Interviewer: A phenylalanine in a loop, flanked by an isoleucine and an alanine, stands out at this site. The target is the DUF2262 domain-containing protein from Chitinophaga lutea, possibly just one domain of it, and the starting design is an 85-residue minibinder.

Target sequence: MQIINKQMDGQVLKGEVLLPGRAQVIQVAFEPDEEIQAPDDEFYAYLISRAAAFVASLSPEAEMAVKEQVSAEITDAAYSQDDEAPIGDAYAQLRDDLQLQQISFFPDDMVWTYSAGTIFAGNIISVQIGYDLEIIEVMVLD

Starting design: GLSPEEERERQEEENERQVVELRPLLAEHRETAGPSEDVDAADLGLRLFLVAARQQGATDEMFLRQIAALLEGIAEAERRRAAAQ

In silico complex, binder last:
Amino acid sequence: MQIINKQMDGQVLKGEVLLPGRAQVIQVAFEPDEEIQAPDDEFYAYLISRAAAFVASLSPEAEMAVKEQVSAEITDAAYSQDDEAPIGDAYAQLRDDLQLQQISFFPDDMVWTYSAGTIFAGNIISVQIGYDLEIIEVMVLD
Amino acid sequence: GLSPEEERERQEEENERQVVELRPLLAEHRETAGPSEDVDAADLGLRLFLVAARQQGATDEMFLRQIAALLEGIAEAERRRAAAQ
Repeated sequence: MQIINKQMDGQVLKGEVLLPGRAQVIQVAFEPDEEIQAPDDEFYAYLISRAAAFVASLSPEAEMAVKEQVSAEITDAAYSQDDEAPIGDAYAQLRDDLQLQQISFFPDDMVWTYSAGTIFAGNIISVQIGYDLEIIEVMVLD
Repeated sequence: GLSPEEERERQEEENERQVVELRPLLAEHRETAGPSEDVDAADLGLRLFLVAARQQGATDEMFLRQIAALLEGIAEAERRRAAAQ
């Protein structure tokens, strides 16, 4: 896995990576969790190695499956506020508008950050997800 | 003047009022003109704005202005088509 434009920002190692099947890079970050107060070079080397193994195993089909689940959970949440069923195209409209912008790698899980430039411009969707691709939490952020 | 907390509460109330005004207009456009990707996208966006506000207490006034501008553009286009008949 080749990380370009590597840069330290505080305790966050940032860069860009080209995922399998994509024409454009996404942002990546390598971060300590709250329990790690002084991450050293071995810590970041470990995270990069784990991220590389994950990215090498990530198929476009698996990435789409995550996107489908994120779209479904958020669309259901949006319509459940009014006790309404989503209209037929809502799931597909959000799914097609979601664009993965960044993956932040932590020791035990990841955070995937999506934008929805047409439907929810200027805001982000944050997905806490395990390395086994189990979604832990989906949040809509400003 | 208002405290920072009081100003935030006033802005949140105004944003919620704008959502209450915008959603019926989107529904009216759908009934009148039929299904539209732009109107459906805007409706979903307003619903997501409410989800974010309930989760965070945060509001993004700029997003609401974008939706209002979209509705005004649609209304103007319909007025031009009606005037051409």

How do the two meet?

Designer: Mostly through the binder's second helix. Its L44, L48, V51 and A52 lie against a greasy surface formed by the target's I74, I119, V140 and that phenylalanine, F120. The binder's R23 and R47 reach an acidic target loop carrying D82 and E84. All structures here are computed, as is every verdict on whether a mutation strengthens, weakens or maintains binding; nothing is measured. Each mutant is built on the incumbent, the best design so far, and compared with it.

Interviewer: What does R47→I do?

Designer: It underperforms by a wide margin in silico. R47, on the second helix, packs against the target's A78 and Y79, makes a backbone hydrogen bond to Q81, and forms salt bridges with D82 and E84. Isoleucine is short and uncharged, so it probably cannot serve that acidic loop. The mutant has no reliable bound pose.

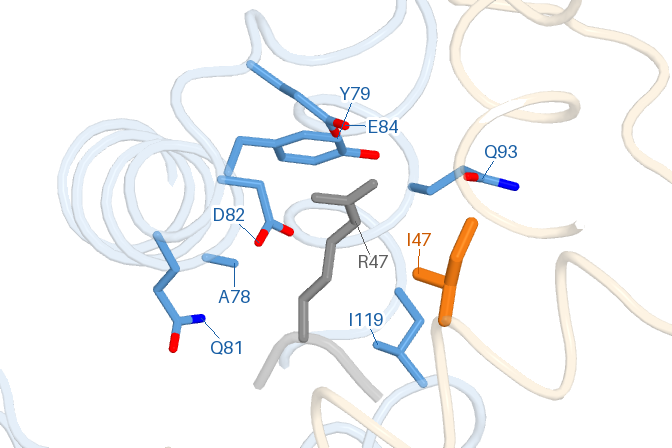
R47→I laid onto the earlier pose near target A78, Y79, D82 and E84, with the old side chain gray, the new one orange and target residues blue. Only one of the repeated predictions is pictured each time, with dashes for its possible hydrogen bonds; the discussion ignores those that don't recur across predictions.

Interviewer: And L44→V/R47→I/Q56→G/A58→E?

Designer: This also underperforms badly in silico, with no dependable pose. In the incumbent, L44 rests on target I119, while in the loop after the second helix Q56 rests on target L141 and A58 grazes D142. R47→I is already damaging alone, so we learn little about its companions.

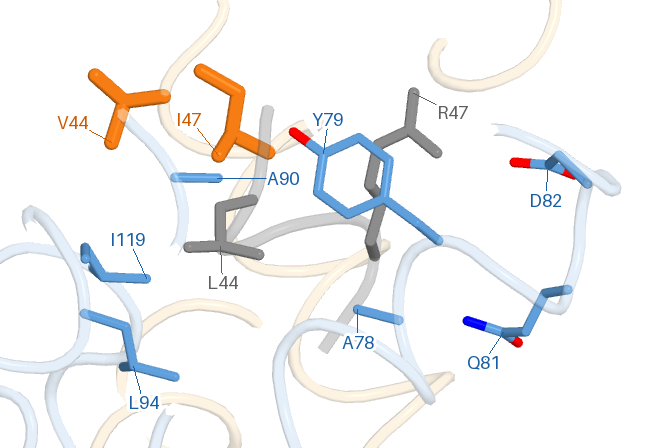
R47→I and L44→V laid onto the earlier pose, near target Y79, D82 and I119.

Interviewer: What about R47→Y?

Designer: In silico it heavily underperforms the incumbent, and its placement is uncertain. Tyrosine offers bulk and a hydroxyl but no positive charge for target D82 and E84. Size alone does not seem to replace arginine.

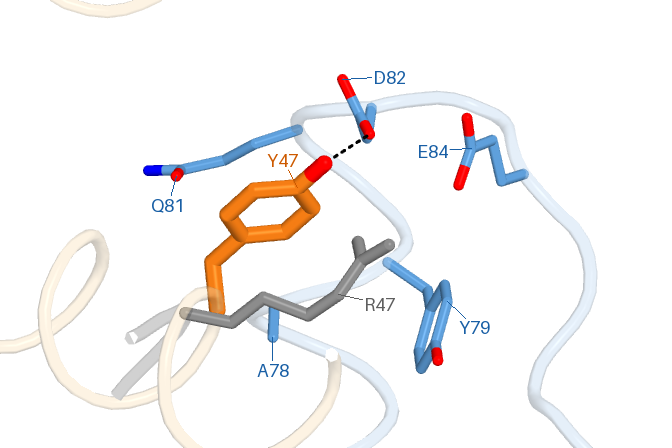
R47→Y with target A78, Y79, Q81, D82 and E84.

Interviewer: How does R30→Y/D43→E/R47→K/A52→G fare?

Designer: It greatly underperforms in silico. Originally R30, on the first helix, leans on target I87, D43 brushes Y79, and A52 sits on V140. Lysine keeps the charge at 47 but lacks arginine's forked hydrogen-bonding tip, and glycine can loosen a helix. With several mutations and no trustworthy pose, I cannot single out a cause.

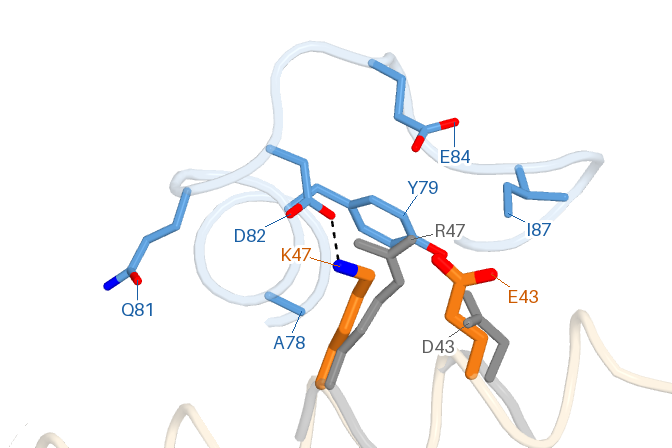
R47→K and D43→E near target Y79, D82, E84 and I87.

Interviewer: And E37→D/L44→S/L50→F/A58→Q?

Designer: The mutant underperforms severely in silico and finds no convincing pose. Beforehand, E37 has a backbone hydrogen bond to target Q93, L44 packs against I119, and L50 and A58 just skim Q81 and D142. A small polar serine is a poor chemical match for I119, though its effect is not isolated.

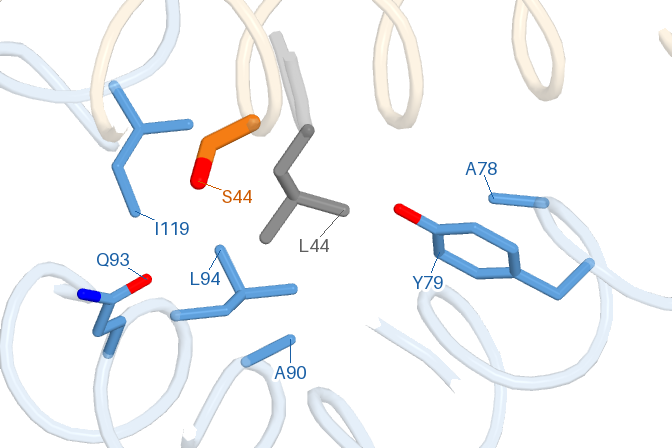
L44→S near target A90, L94 and I119.

Interviewer: What happens with E37→P?

Designer: It outperforms the incumbent by a wide margin in silico and takes its place. Position 37 keeps its backbone hydrogen bond to target Q93. The gains lie elsewhere: L48 meets target A78, A52 meets F120, and Q66 hydrogen-bonds to the backbone of I119. Proline often suits the beginning of a helix, so it may steady the second helix in a useful position.

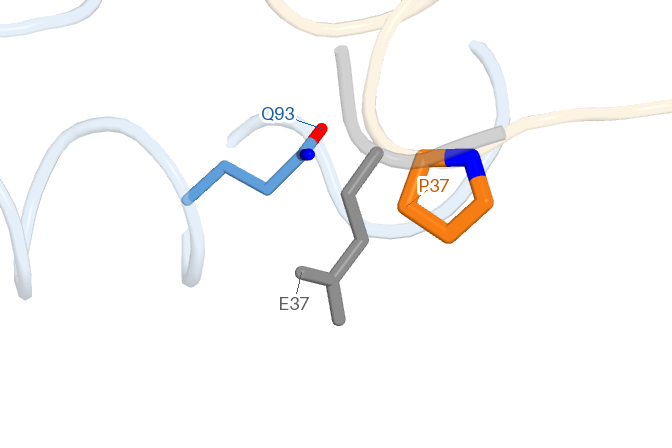
E37→P beside target Q93.

Interviewer: What comes of R65→S?

Designer: It underperforms the new incumbent in silico. R65, on the third helix, hydrogen-bonds to the target's A121 backbone and to N123, packs against G122, and forms a salt bridge with D142. Serine makes no lasting contact, presumably for lack of reach and charge. Q55 gains packing on target M139 and F63 on F120, but A52 loses F120 and M62 loses D142.

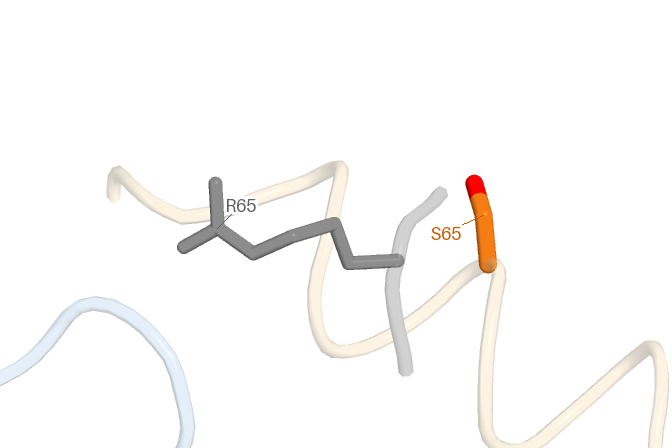
R65→S with the old binder laid onto the new pose and no target residue near enough to draw.

Interviewer: And R30→Y by itself?

Designer: In silico, that underperforms too. Arginine packs against target I87, whereas tyrosine hardly reaches it. R47 also loses its backbone hydrogen bond to target Q81, and A52 and Q66 come off F120. The rigid ring may fit this edge less well than a flexible chain.

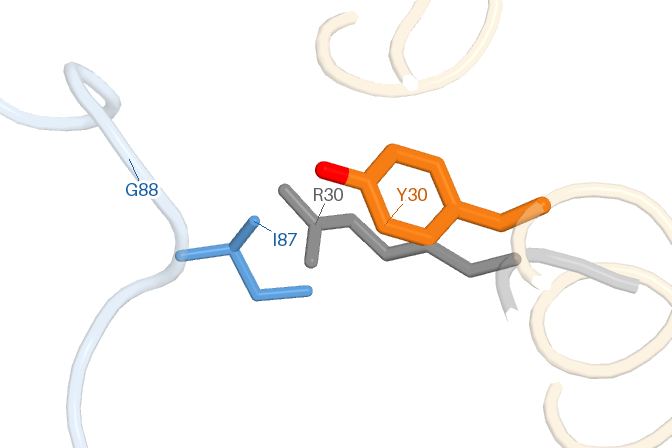
R30→Y near target I87 and G88.

Interviewer: How about M62→Q?

Designer: It underperforms sharply in silico. M62, on the third helix, lies against the target's terminal D142, and glutamine holds no steady contact. The neighborhood rearranges: T59 and D60 gain backbone hydrogen bonds to D142, while R65 loses its bond to target A121, A52 leaves F120, and R54 leaves Q81. The two side chains are similar in length, so methionine's nonpolar character is probably what matters.

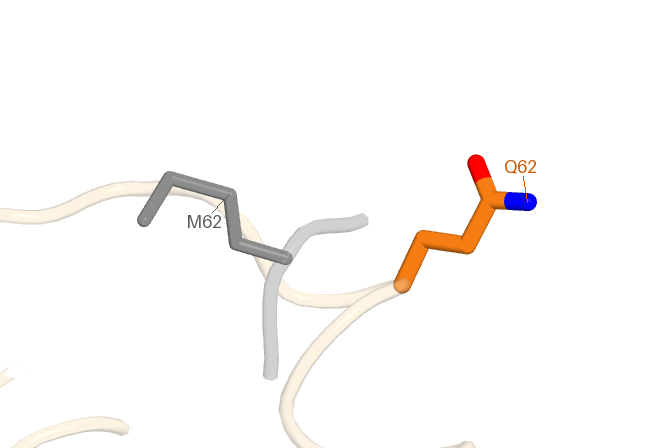
M62→Q with the old binder laid onto the new pose and no target residue near enough to draw.

Interviewer: What does R47→Y do with P37 in place?

Designer: Again it greatly underperforms in silico. The arginine's packing on target A78 and Y79 and its salt bridges to D82 and E84 give way to no credible pose. The proline evidently does not make up for losing them.

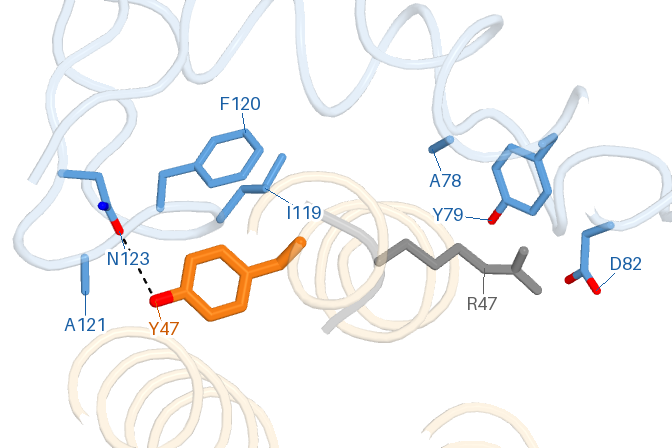
R47→Y with target residues including A78, Y79, D82 and F120.

Interviewer: And G57→Q?

Designer: This mutant outperforms in silico and becomes the incumbent. Glycine, in the loop between the second and third helices, has no steady contact, while glutamine lies against M139 and L141 on the target's last strand. Q55 adds a hydrogen bond to the V138 backbone and packing on M139, and V51 reaches target A77. The tighter fit along the strand seems to outweigh the losses: R47 gives up its bonds to target Q81 and D82, and L48 leaves A78.

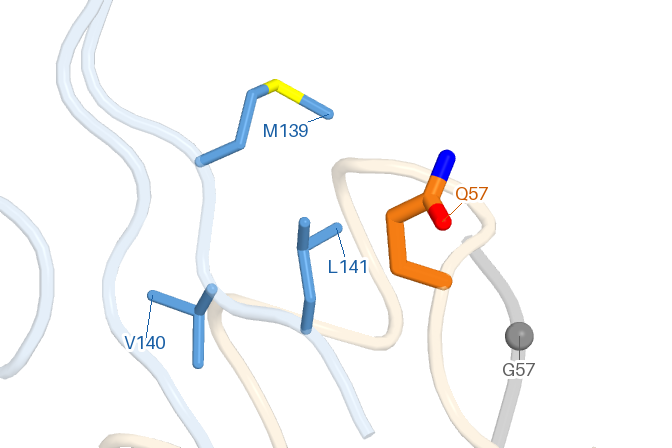
G57→Q with the old binder laid onto the new pose, beside target M139, V140 and L141.

Interviewer: What is the verdict on E28→R/A41→H/M62→L/Q66→I?

Designer: It underperforms drastically in silico, with no reliable pose. In the incumbent, M62 nestles among target F120, N123, L141 and D142, and Q66 rests on F120. A41 lightly touches target Q93, T118 and I119, and E28 has no steady partner. Branched replacements or the larger histidine could crowd the interface, but the effects cannot be separated.

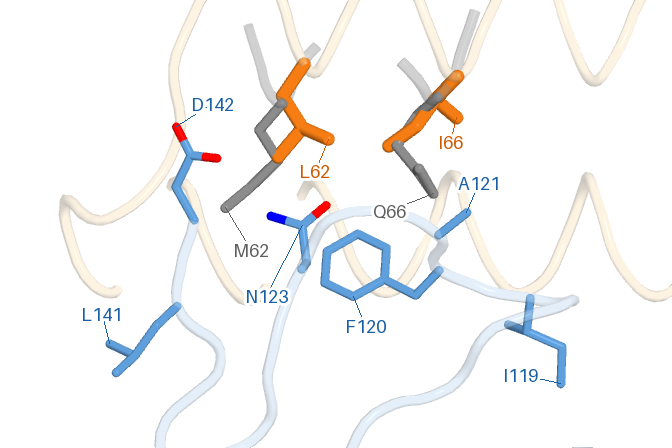
M62→L and Q66→I near target F120, N123, L141 and D142.

Interviewer: And D40→E/G45→D/L48→Y/F49→A?

Designer: In silico it underperforms by a large amount. L48 packs on target I74 and F120; tyrosine also reaches T75, A78, L94 and I119, and hydrogen-bonds to T75. But the binder shifts, taking L44 off target I119 and V51 off V140, and bringing D43 near the like-charged E84. Positions 45 and 49 lose their light touch on F120, and E40 only grazes I87. The tyrosine may be too bulky, though it does not come alone. More contacts at one residue need not mean a better interface.

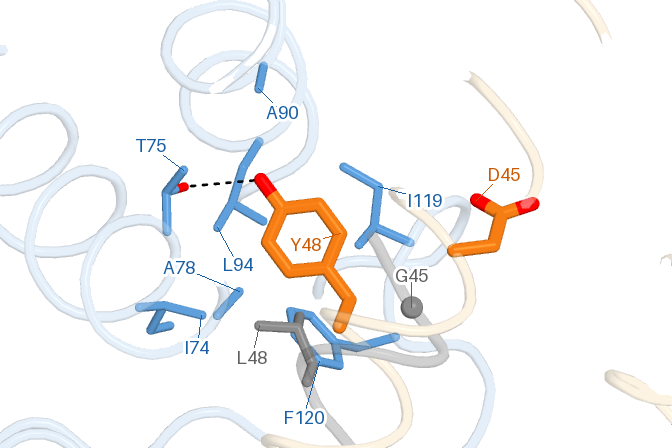
L48→Y and G45→D near target I74, T75, L94, I119 and F120.

Interviewer: How does D40→G/A41→Q/Q57→F/R65→S do?

Designer: It strongly underperforms in silico, and no pose can be trusted. It replaces Q57, which lies on target M139 and L141, and R65, which binds N123 and D142. D40 and A41 only brush the target around Q93. R65→S is unfavorable alone on an earlier incumbent and likely contributes, so phenylalanine at 57 gets no fair test.

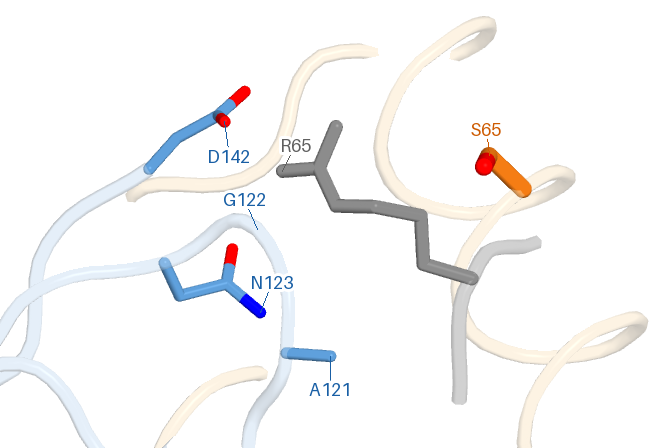
R65→S laid onto the earlier pose, near target A121, G122, N123 and D142.

Interviewer: What about I67→K?

Designer: The mutant underperforms by a wide margin in silico. Neither residue at this third-helix position holds a contact with the target, and R47 even regains its salt bridge to target D82. The contacts do not explain the result.

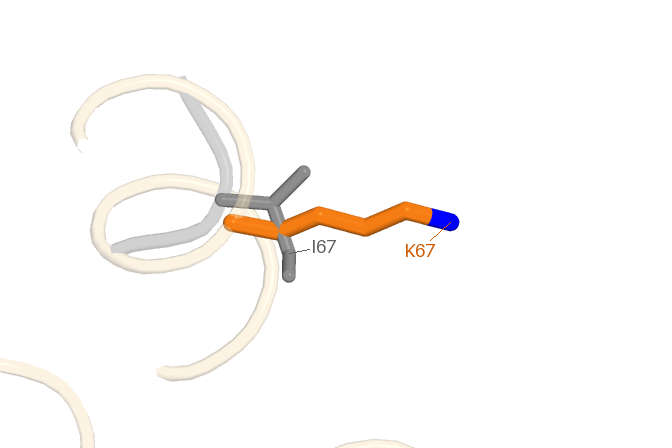
I67→K with no target residue near enough to draw.

Interviewer: And Q11→R/T32→I/L48→I/I67→K?

Designer: That combination outperforms the incumbent in silico, and all its mutations carry forward. Only position 48 steadily touches the target: isoleucine keeps I74 and F120 and adds L94 and V140. Elsewhere F49 gains target F120, M62 trades F120 for V140, and R47 recovers D82, while R23 loses D82 and R30 loses I87. A better fit at 48 is a plausible reason, but it is not isolated. Since I67→K does so poorly alone, its effect may depend on context.

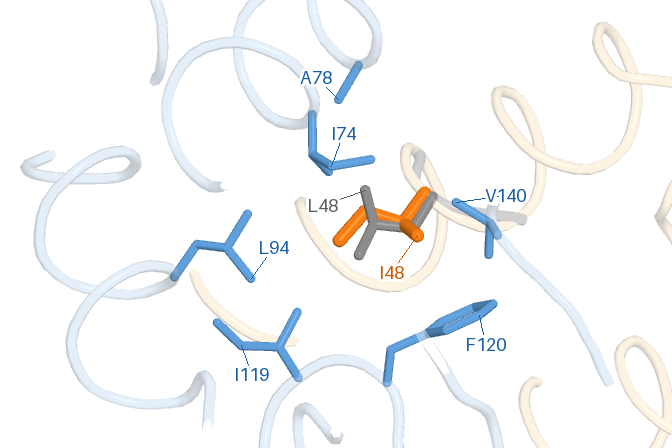
L48→I among target I74, L94, F120 and V140.

Interviewer: What does P4→E/P24→A/T59→S/E61→G do?

Designer: It markedly underperforms in silico, a large drop. T59, in the loop, packs against and hydrogen-bonds to target D142, which E61 grazes; serine and glycine keep neither association. Q55 loses target V138 and M139, and F49 loses F120, despite gains around Y79, Q81 and D82. A looser hold on the target's end could explain it, though the first-helix prolines, which make no steady contact, might matter for the binder's shape.

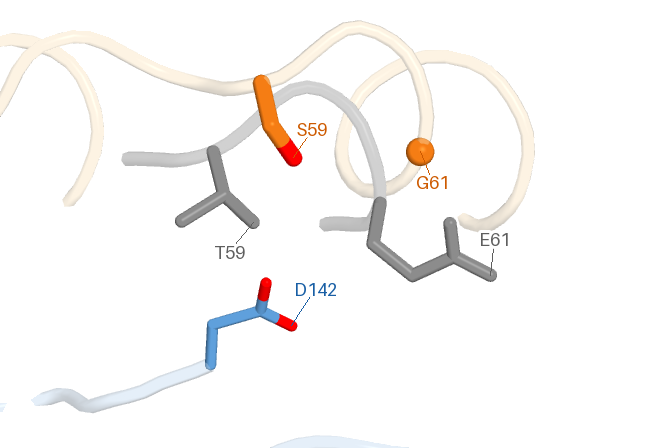
T59→S and E61→G near target D142.

Interviewer: And Q66→H?

Designer: It underperforms in silico. Histidine packs on target F120 just as glutamine does, and M62 gains F120 and N123, but R65 loses its hydrogen bond to N123. The ring may disturb that neighboring polar contact.

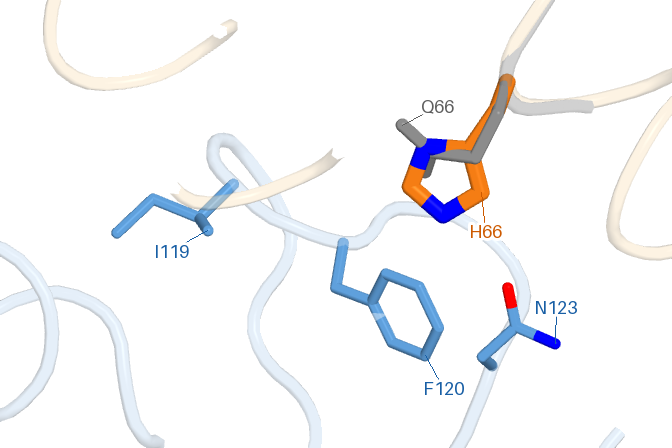
Q66→H near target I119, F120 and N123.

Interviewer: Which design comes out best overall?

Designer: The one carrying Q11→R/T32→I/E37→P/L48→I/G57→Q/I67→K. It far outperforms the starting design in silico, and its interface is predicted with confidence.

Final design: GLSPEEERERREEENERQVVELRPLLAEHREIAGPSPDVDAADLGLRIFLVAARQQQATDEMFLRQKAALLEGIAEAERRRAAAQ

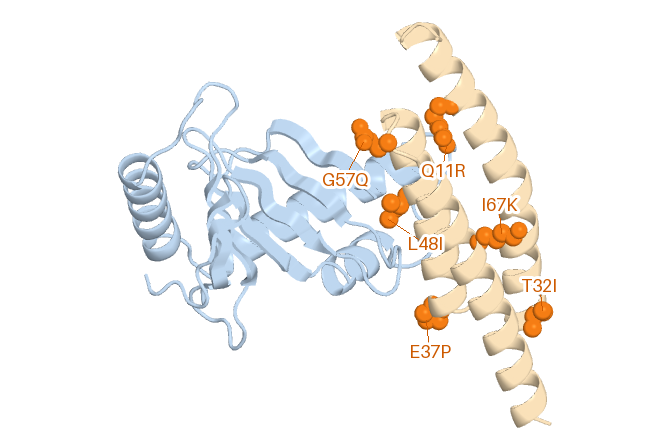
The final complex, with the target pale blue, the binder pale orange and side chains that differ from the start as orange spheres.

Interviewer: So what does this target want from a binder?

Designer: The predictions favor a helix that lays nonpolar side chains, here L44, I48, F49, V51 and A52, across the target's I74, A78, L94, I119, F120 and V140. They favor an arginine on each flank: R47 for target D82 and E84, and R65 for N123 and D142. Proline at 37 appears to help seat that helix. Along the target's last strand and terminus, the preferred set is Q55 for hydrogen bonds to the backbone, Q57 for packing on M139 and L141, and T59 and M62 around D142.

They disfavor isoleucine or tyrosine at 47, serine at 65, glutamine at 62, tyrosine at 30 and histidine at 66. Tyrosine at 48 and serine at 44 or 59 are suspect, though seen only alongside other mutations. Even positions away from the target, such as 67, call for care, because they can change predicted binding substantially.